The target is the lectin from Coccinia grandis.

Target sequence: LNQEKLSSTHFLLFPRAATLTWSDDTRYWSWNPVDFCGYQLEEAQLSRVSWFDCRWTVNTTDLKTNVWYNVFLKVQMGSGASGWNTPLNLELEMPNGSKQASQVVLNDRPRDVWFKLQMGNLMVSDSETCGALRMSLYNHQTNWKMGATLGPLALEA

Starting nanobody, numbered sequentially along the chain: EVQLVESGGGLVQPGGSLRLSCAASGFNFENYPMSWVRQAPGKGLEWVATIGWWNDRKDYVDSVKGRFTISRDNAKKSLYLQMNSLRAEDTAVYYCARALSRGLDFDYRGQGTLVTVSS

Backbone model:
Amino acid sequence: LNQEKLSSTHFLLFPRAATLTWSDDTRYWSWNPVDFCGYQLEEAQLSRVSWFDCRWTVNTTDLKTNVWYNVFLKVQMGSGASGWNTPLNLELEMPNGSKQASQVVLNDRPRDVWFKLQMGNLMVSDSETCGALRMSLYNHQTNWKMGATLGPLALEA
Amino acid sequence: EVQLVESGGGLVQPGGSLRLSCAASGFNFENYPMSWVRQAPGKGLEWVATIGWWNDRKDYVDSVKGRFTISRDNAKKSLYLQMNSLRAEDTAVYYCARALSRGLDFDYRGQGTLVTVSS
């Protein structure tokens, strides 16, 4: 169980539901167990990666139509986190191919505390009830990105 | 074990086209960015292109932009390089590589396939 619909207005995807670059290789990612409402789920703790790329996909059938959702990712920057002084790209892609795109710099975020990283907002129209929403966080510059931990991605109304 | 097998090289005239293929096995192909790198006769290794796990995140060396297209088919565990408008300076052995970054950071590469561009 890597995703959880907590209510008609509250939807979570834990990191195993995401595609993460090199996530199968324990040199680069550690998977830490967490207990969430009786479910045994995992956080993704990044040691390091250069081609940083994370993508979440949600079927629109899992969401209430004509309701605005706030989309955020829970992130913790470890005390040794580095490589985050260049912008990360944030993208939300609707089933029709339209995109919201923005950038964020994480270097100055507090260390060793969880924070919400805003990914954007979306509303699924009645005509988009069959399709995929894609949410991405990425930076492909050659520097190594180190020491962040990813928690769930949430869609909240 | 990781295996990468290139094919599709050959002799082609300037201005011509070739399509290179790379068959991947022994790893979860869709979780890894992939690169093409090349080595011209008597030269060092040069990065050509990198693609993320989907067909929408692509980077190229400036000398091939607009002429080469990198792509992948994750269901077939295959990487491709479409090379158009070939020039003599594109002559090289081309290698498929499992990329750590854009550029020359990779942990595995194949045996290579020779592309010769000559009149």

All structures and binding effects described here are computed rather than measured.

The first variant changes the binder's glycine 52 to leucine in CDR2, where the glycine only grazes target Trp51. The result is a large predicted loss against the starting design, which serves as the baseline until a variant outperforms it. No reliable binding pose emerges, possibly because there is no room for a bulky side chain here.

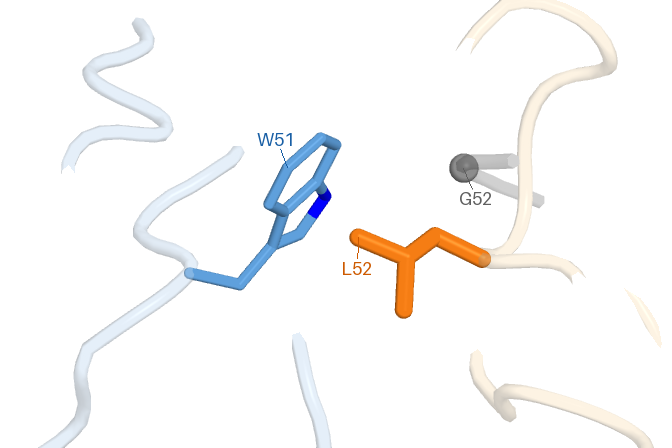
Glycine 52 to leucine with target Trp51, showing the old side chain in gray, the new one in orange and target residues in blue. Here and below, any dashes link polar atoms that lie close in one sampled model; the text counts only contacts that most of the models share.

Next is aspartate 56 to glutamine, at a CDR2 residue that forms a salt bridge with target Arg55. This variant is predicted to bind far worse. Its placement on the lectin becomes uncertain, suggesting that a neutral amide cannot stand in for the carboxylate opposite the arginine.

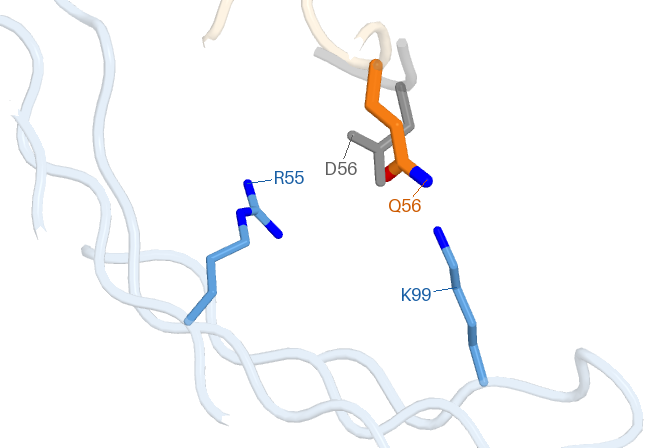
Aspartate 56 to glutamine, with target Arg55 and Lys99.

In CDR1, asparagine 31 to arginine replaces a residue that hydrogen-bonds to target Asp24 and, backbone to backbone, to Trp22. The predicted effect is strongly negative, and the complex has no well-defined structure. Arginine could in principle pair with Asp24, but it may be too long for a spot where the two backbones meet.

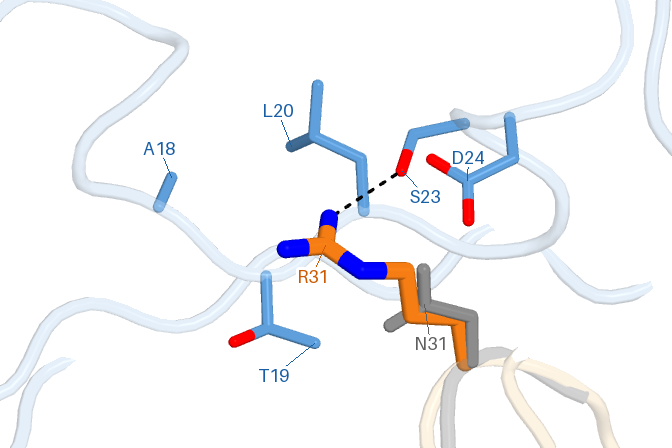
Asparagine 31 to arginine, with target Thr19, Leu20, Ser23 and Asp24.

Leucine 100 to valine alters a CDR3 residue nestled against target Trp22, Tyr28 and Trp144. It underperforms badly in silico, with no dependable pose. Valine is also hydrophobic, but it is shorter and probably cannot fill this aromatic cluster.

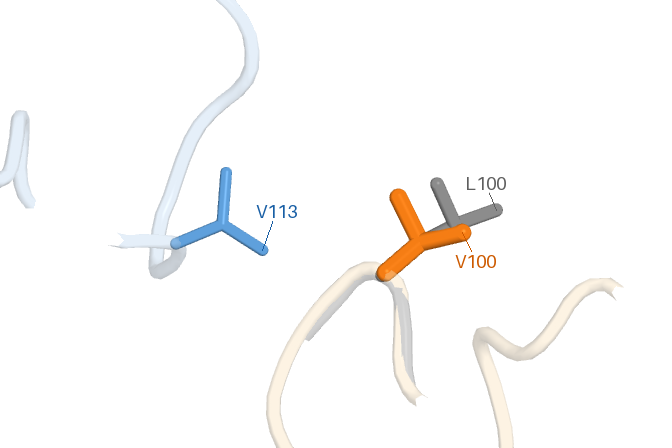
Leucine 100 to valine, with target Val113 and the old binder laid onto the new pose.

Back in CDR2, the next mutation is arginine 57 to valine. The arginine forms salt bridges with target Asp53 and Glu91 and rests against Tyr138 and His140, while lying near the positive Arg55 and Lys99. Predicted binding is about unchanged, so the baseline stays. Val57 contacts target Trp51 and His140, and binder Arg102 leaves target Thr142. Losing the salt bridges may be offset by relief from charge repulsion.

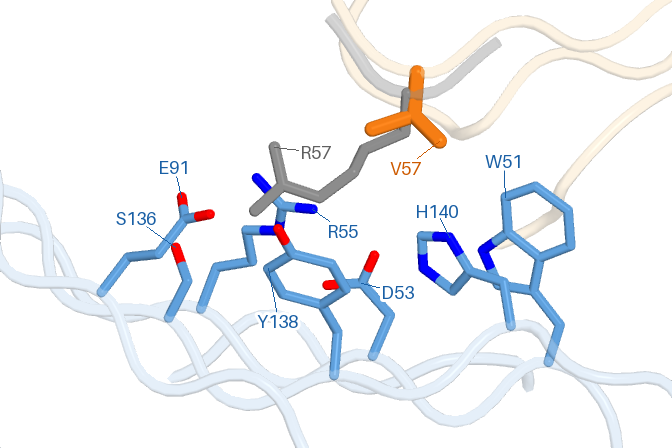
Arginine 57 to valine, with target Trp51, Asp53, Arg55, Glu91, Tyr138 and His140.

Arginine 57 to tyrosine replaces the same mix of attractions and repulsions with an aromatic ring. Again the predicted effect is neutral, and the mutation is not kept. Tyr57 lies against target Trp51 and His140, while binder Trp53 adds a hydrogen bond to target Thr21 and contact with Arg55. A positive charge at 57 appears dispensable.

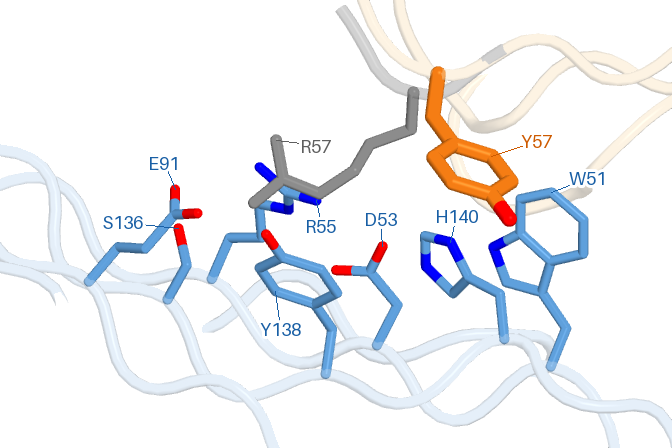
Arginine 57 to tyrosine, with target Trp51, Asp53, Arg55, Glu91, Tyr138 and His140.

Tyrosine 32 to methionine changes a CDR1 residue that leans on target Trp22. It gives a large predicted gain and becomes the baseline. Met32 still touches Trp22, and binder Asn31 gains a hydrogen bond to target Ser23. Binder Trp53 trades contact with target Leu20 for Arg55 and hydrogen-bonds to Thr21, while binder Arg57 moves away from target Arg55 and Glu91. A slimmer, more flexible side chain may let the neighboring loops settle more comfortably.

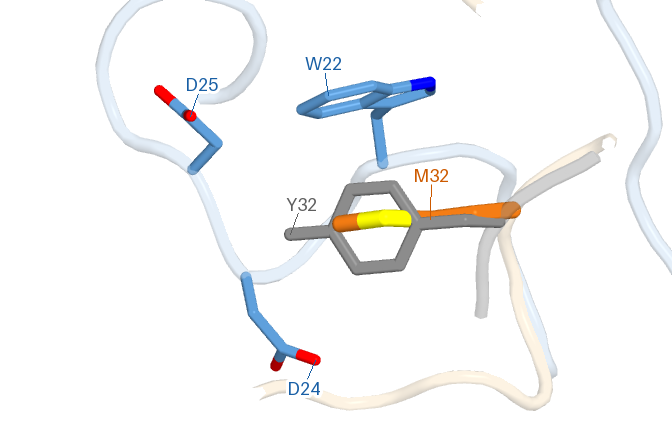
Tyrosine 32 to methionine, with target Trp22, Asp24 and Asp25.

On this background comes asparagine 31 to glutamate. The asparagine now hydrogen-bonds to target Ser23, Asp24 and the backbone of Leu20 and Trp22. The mutation is predicted to diminish binding sharply, and no convincing complex forms. Extra length and a negative charge near Asp24 could both disrupt that network.

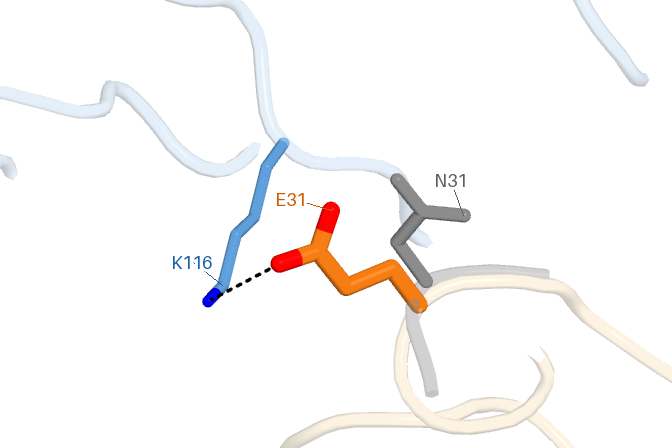
Asparagine 31 to glutamate, with target Lys116 and the old binder laid onto the new pose.

Aspartate 107 to phenylalanine replaces a CDR3 residue that touches target Trp22 and forms a salt bridge with Arg27. A large predicted loss follows. The ring contacts both residues but cannot supply the charge pairing. Although binder Trp54 gains a hydrogen bond to target Asp53, CDR1 loses hydrogen bonds to target Trp22, Ser23 and Asp24, so the salt bridge may help align this whole edge of the interface.

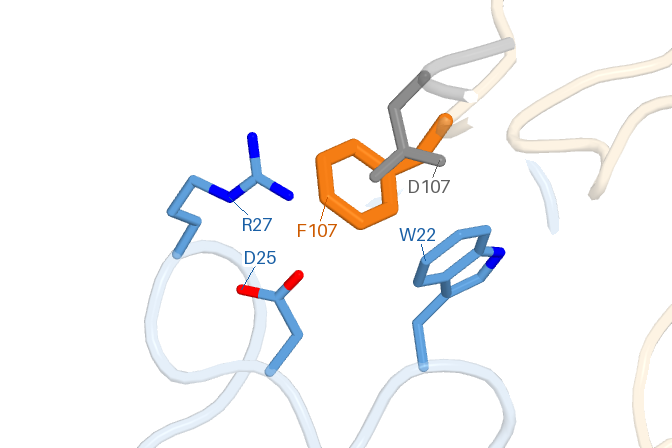
Aspartate 107 to phenylalanine, with target Trp22, Asp25 and Arg27.

The next variant takes arginine 57 to phenylalanine. In the current baseline, the arginine rests on target Trp51 and His140. The variant outperforms in silico, and Phe57 joins Met32 in the baseline. The ring keeps both contacts and adds target Tyr138, though binder Asn31 loses its bond to target Asp24 and binder Arg102 its contact with Thr142. An uncharged ring plausibly suits this aromatic patch, but tyrosine brought no gain on the earlier background, so the benefit may depend on context.

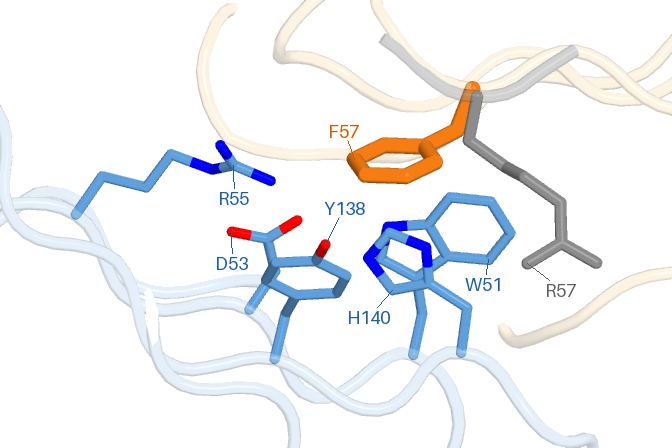
Arginine 57 to phenylalanine, with target Trp51, Asp53, Arg55, Tyr138 and His140.

Methionine 32 to leucine revisits the CDR1 contact with target Trp22. Predicted binding holds steady, and methionine is retained. Leucine makes the same contact, and binder Arg102 returns to target Thr142. Either medium-sized hydrophobic side chain seems to serve.

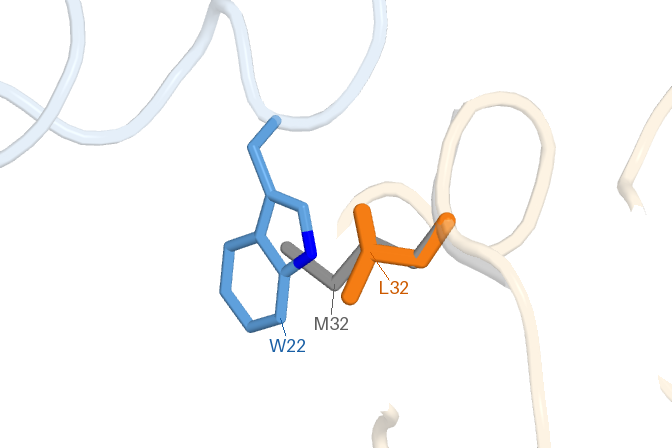
Methionine 32 to leucine, with target Trp22.

Phenylalanine 57 to tyrosine adds a hydroxyl to the ring lying against target Trp51, Tyr138 and His140. It ties with the baseline in silico and is not carried forward. Tyr57 keeps Trp51 and His140 but loses Tyr138, while binder Trp54 shifts from target Arg134 to Asp53 and Ser136. These changes may roughly cancel.

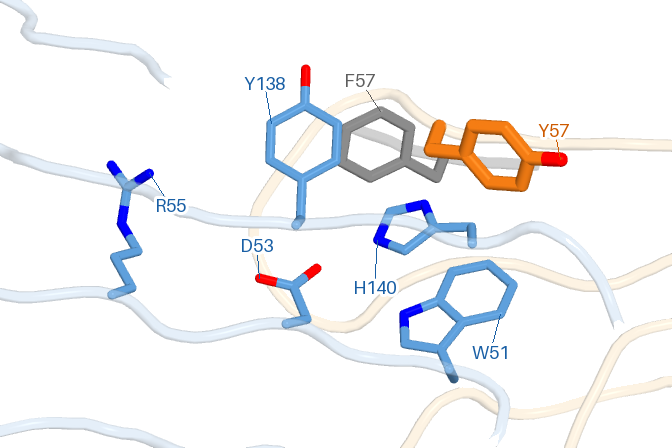
Phenylalanine 57 to tyrosine, with target Trp51, Asp53, Arg55, Tyr138 and His140.

Serine 101 to leucine enlarges a CDR3 residue in only light contact with target Ser50 and Thr142. The variant is predicted to bind much worse and cannot be placed reliably. The serine's sparse contacts do not explain this, though crowding or an altered loop shape could.

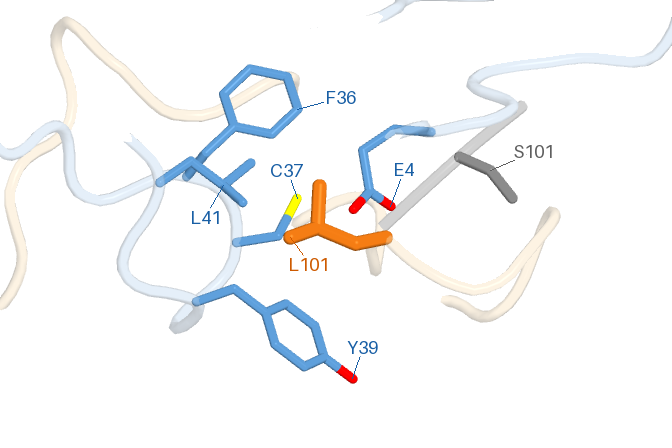
Serine 101 to leucine, with target Glu4, Phe36, Cys37, Tyr39 and Leu41 and the old binder laid onto the new pose.

Glycine 52 to valine returns to the position that skims target Trp51. The predicted effect is strongly negative. As with leucine, no trustworthy pose results, which suggests that CDR2 needs either glycine's small size or its backbone freedom.

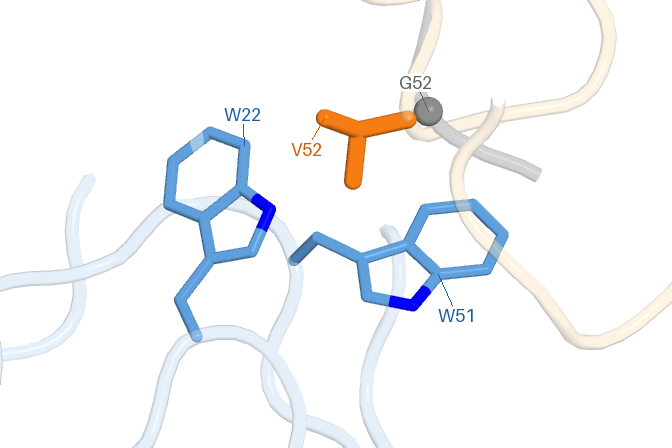
Glycine 52 to valine, with target Trp22 and Trp51 and the old binder laid onto the new pose.

Tryptophan 54 to glutamate swaps out a CDR2 ring that lies against target Arg55 and Arg134. This is a large predicted loss, leaving the binding mode unresolved. An acid looks like a natural partner for arginines, but their flat guanidinium groups also interact well with aromatic faces, and the broad indole surface may matter more here.

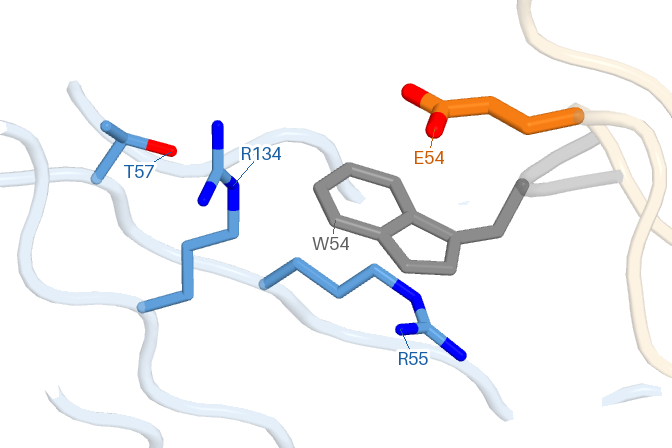
Tryptophan 54 to glutamate, with target Arg55, Thr57 and Arg134.

Asparagine 31 to valine acts on a residue currently hydrogen-bonded to target Ser23 and the backbone of Leu20 and Trp22. It underperforms by a wide margin in silico. Val31 touches target Thr19 and makes none of those bonds. Despite some new contacts elsewhere, binder Asn28 loses its bond to target Asp24, and binder Leu100 leaves Trp144. A branched, nonpolar side chain probably cannot hold CDR1 in register with this target loop.

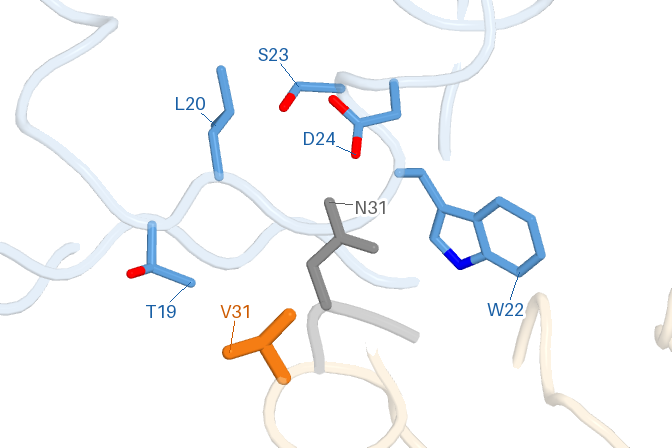
Asparagine 31 to valine, with target Thr19, Leu20, Trp22, Ser23 and Asp24.

Tryptophan 53 to leucine changes a CDR2 residue that spans target Thr19, Thr21, Asp53 and Arg55 and hydrogen-bonds to Thr21. The mutation is predicted to boost binding and enters the baseline. Leu53 touches only Thr21 and Asp53. However, binder Asp56 regains its salt bridge to target Arg55, binder Leu100 forms a backbone hydrogen bond with target Trp51, and binder Asn31 exchanges its bond to Leu20 for one to Asp24. The smaller side chain may allow these other residues to seat better.

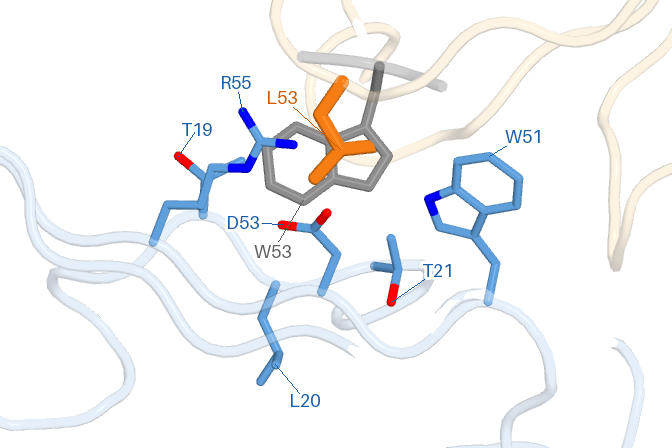
Tryptophan 53 to leucine, with target Thr19, Leu20, Thr21, Trp51, Asp53 and Arg55.

Next comes asparagine 31 to histidine, where the asparagine bonds to target Ser23, Asp24 and the Trp22 backbone. There is no appreciable predicted change, so asparagine stays. Histidine reproduces these hydrogen bonds, although binder Leu53 loses touch with target Asp53. A fairly compact side chain that can both donate and accept hydrogen bonds seems to be what this position needs.

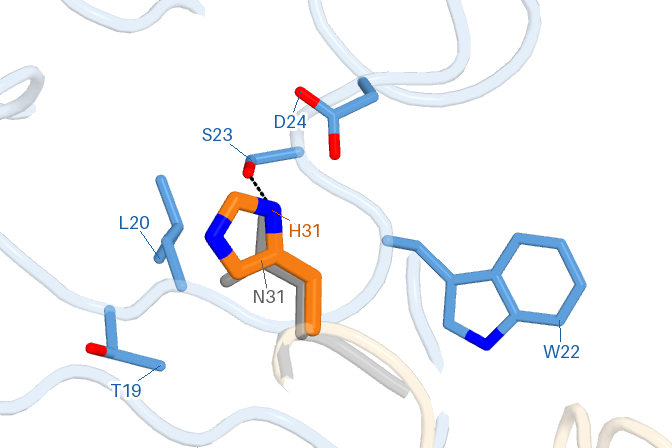
Asparagine 31 to histidine, with target Thr19, Leu20, Trp22, Ser23 and Asp24.

Phenylalanine 57 to tyrosine is then made on the Leu53 background, where the ring contacts target Trp51, Arg55, Tyr138 and His140. It is predicted to bind about equally well, and phenylalanine remains. Tyr57 hydrogen-bonds to target Glu91 and Tyr138 but gives up Trp51 and Arg55, while binder Arg102 settles against target Trp51 and His140. The new bonds may only repay the lost packing and the cost of taking a hydroxyl out of water.

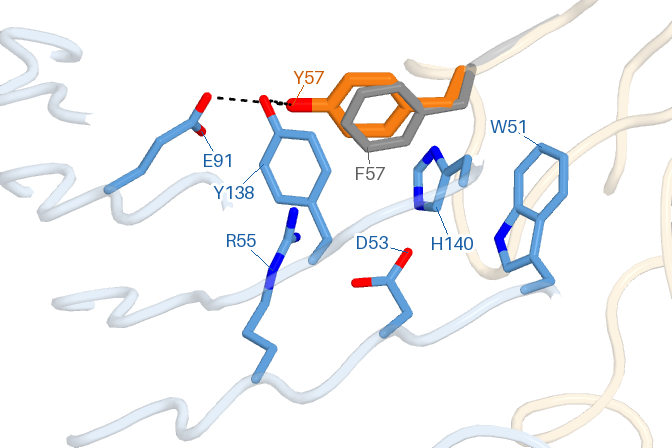
Phenylalanine 57 to tyrosine, with target Trp51, Arg55, Glu91, Tyr138 and His140.

The best design overall combines tyrosine 32 to methionine, tryptophan 53 to leucine and arginine 57 to phenylalanine. It is predicted to bind far better than the start, and its interface is modelled with confidence.

Final sequence: EVQLVESGGGLVQPGGSLRLSCAASGFNFENMPMSWVRQAPGKGLEWVATIGLWNDFKDYVDSVKGRFTISRDNAKKSLYLQMNSLRAEDTAVYYCARALSRGLDFDYRGQGTLVTVSS

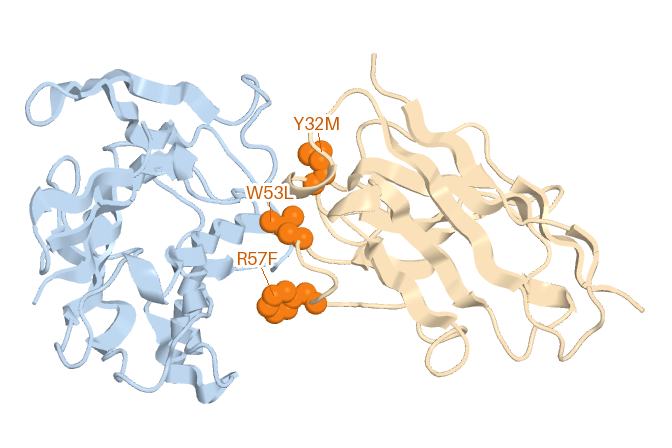
The whole final complex, with the target in pale blue, the binder in pale orange and the side chains that differ from the start as orange spheres.

Against this lectin, the predictions favor a binder that surrounds target Trp22 and Trp51 with well-fitted hydrophobic groups. That means methionine or leucine at binder position 32, leucine at 100 reaching toward target Tyr28 and Trp144, and phenylalanine or tyrosine at 57 beside target His140. Leucine is preferred to tryptophan at 53, whereas tryptophan suits 54, against the target's arginines. The favored polar anchors are asparagine or histidine at 31, bonding to the target loop from Trp22 to Asp24, and aspartates at 56 and 107, paired with target Arg55 and Arg27 respectively.

The predictions argue against adding bulk at binder Gly52 or Ser101, shortening Leu100, neutralizing either aspartate, replacing Trp54 with an acid, or putting a long charged or branched nonpolar side chain at 31.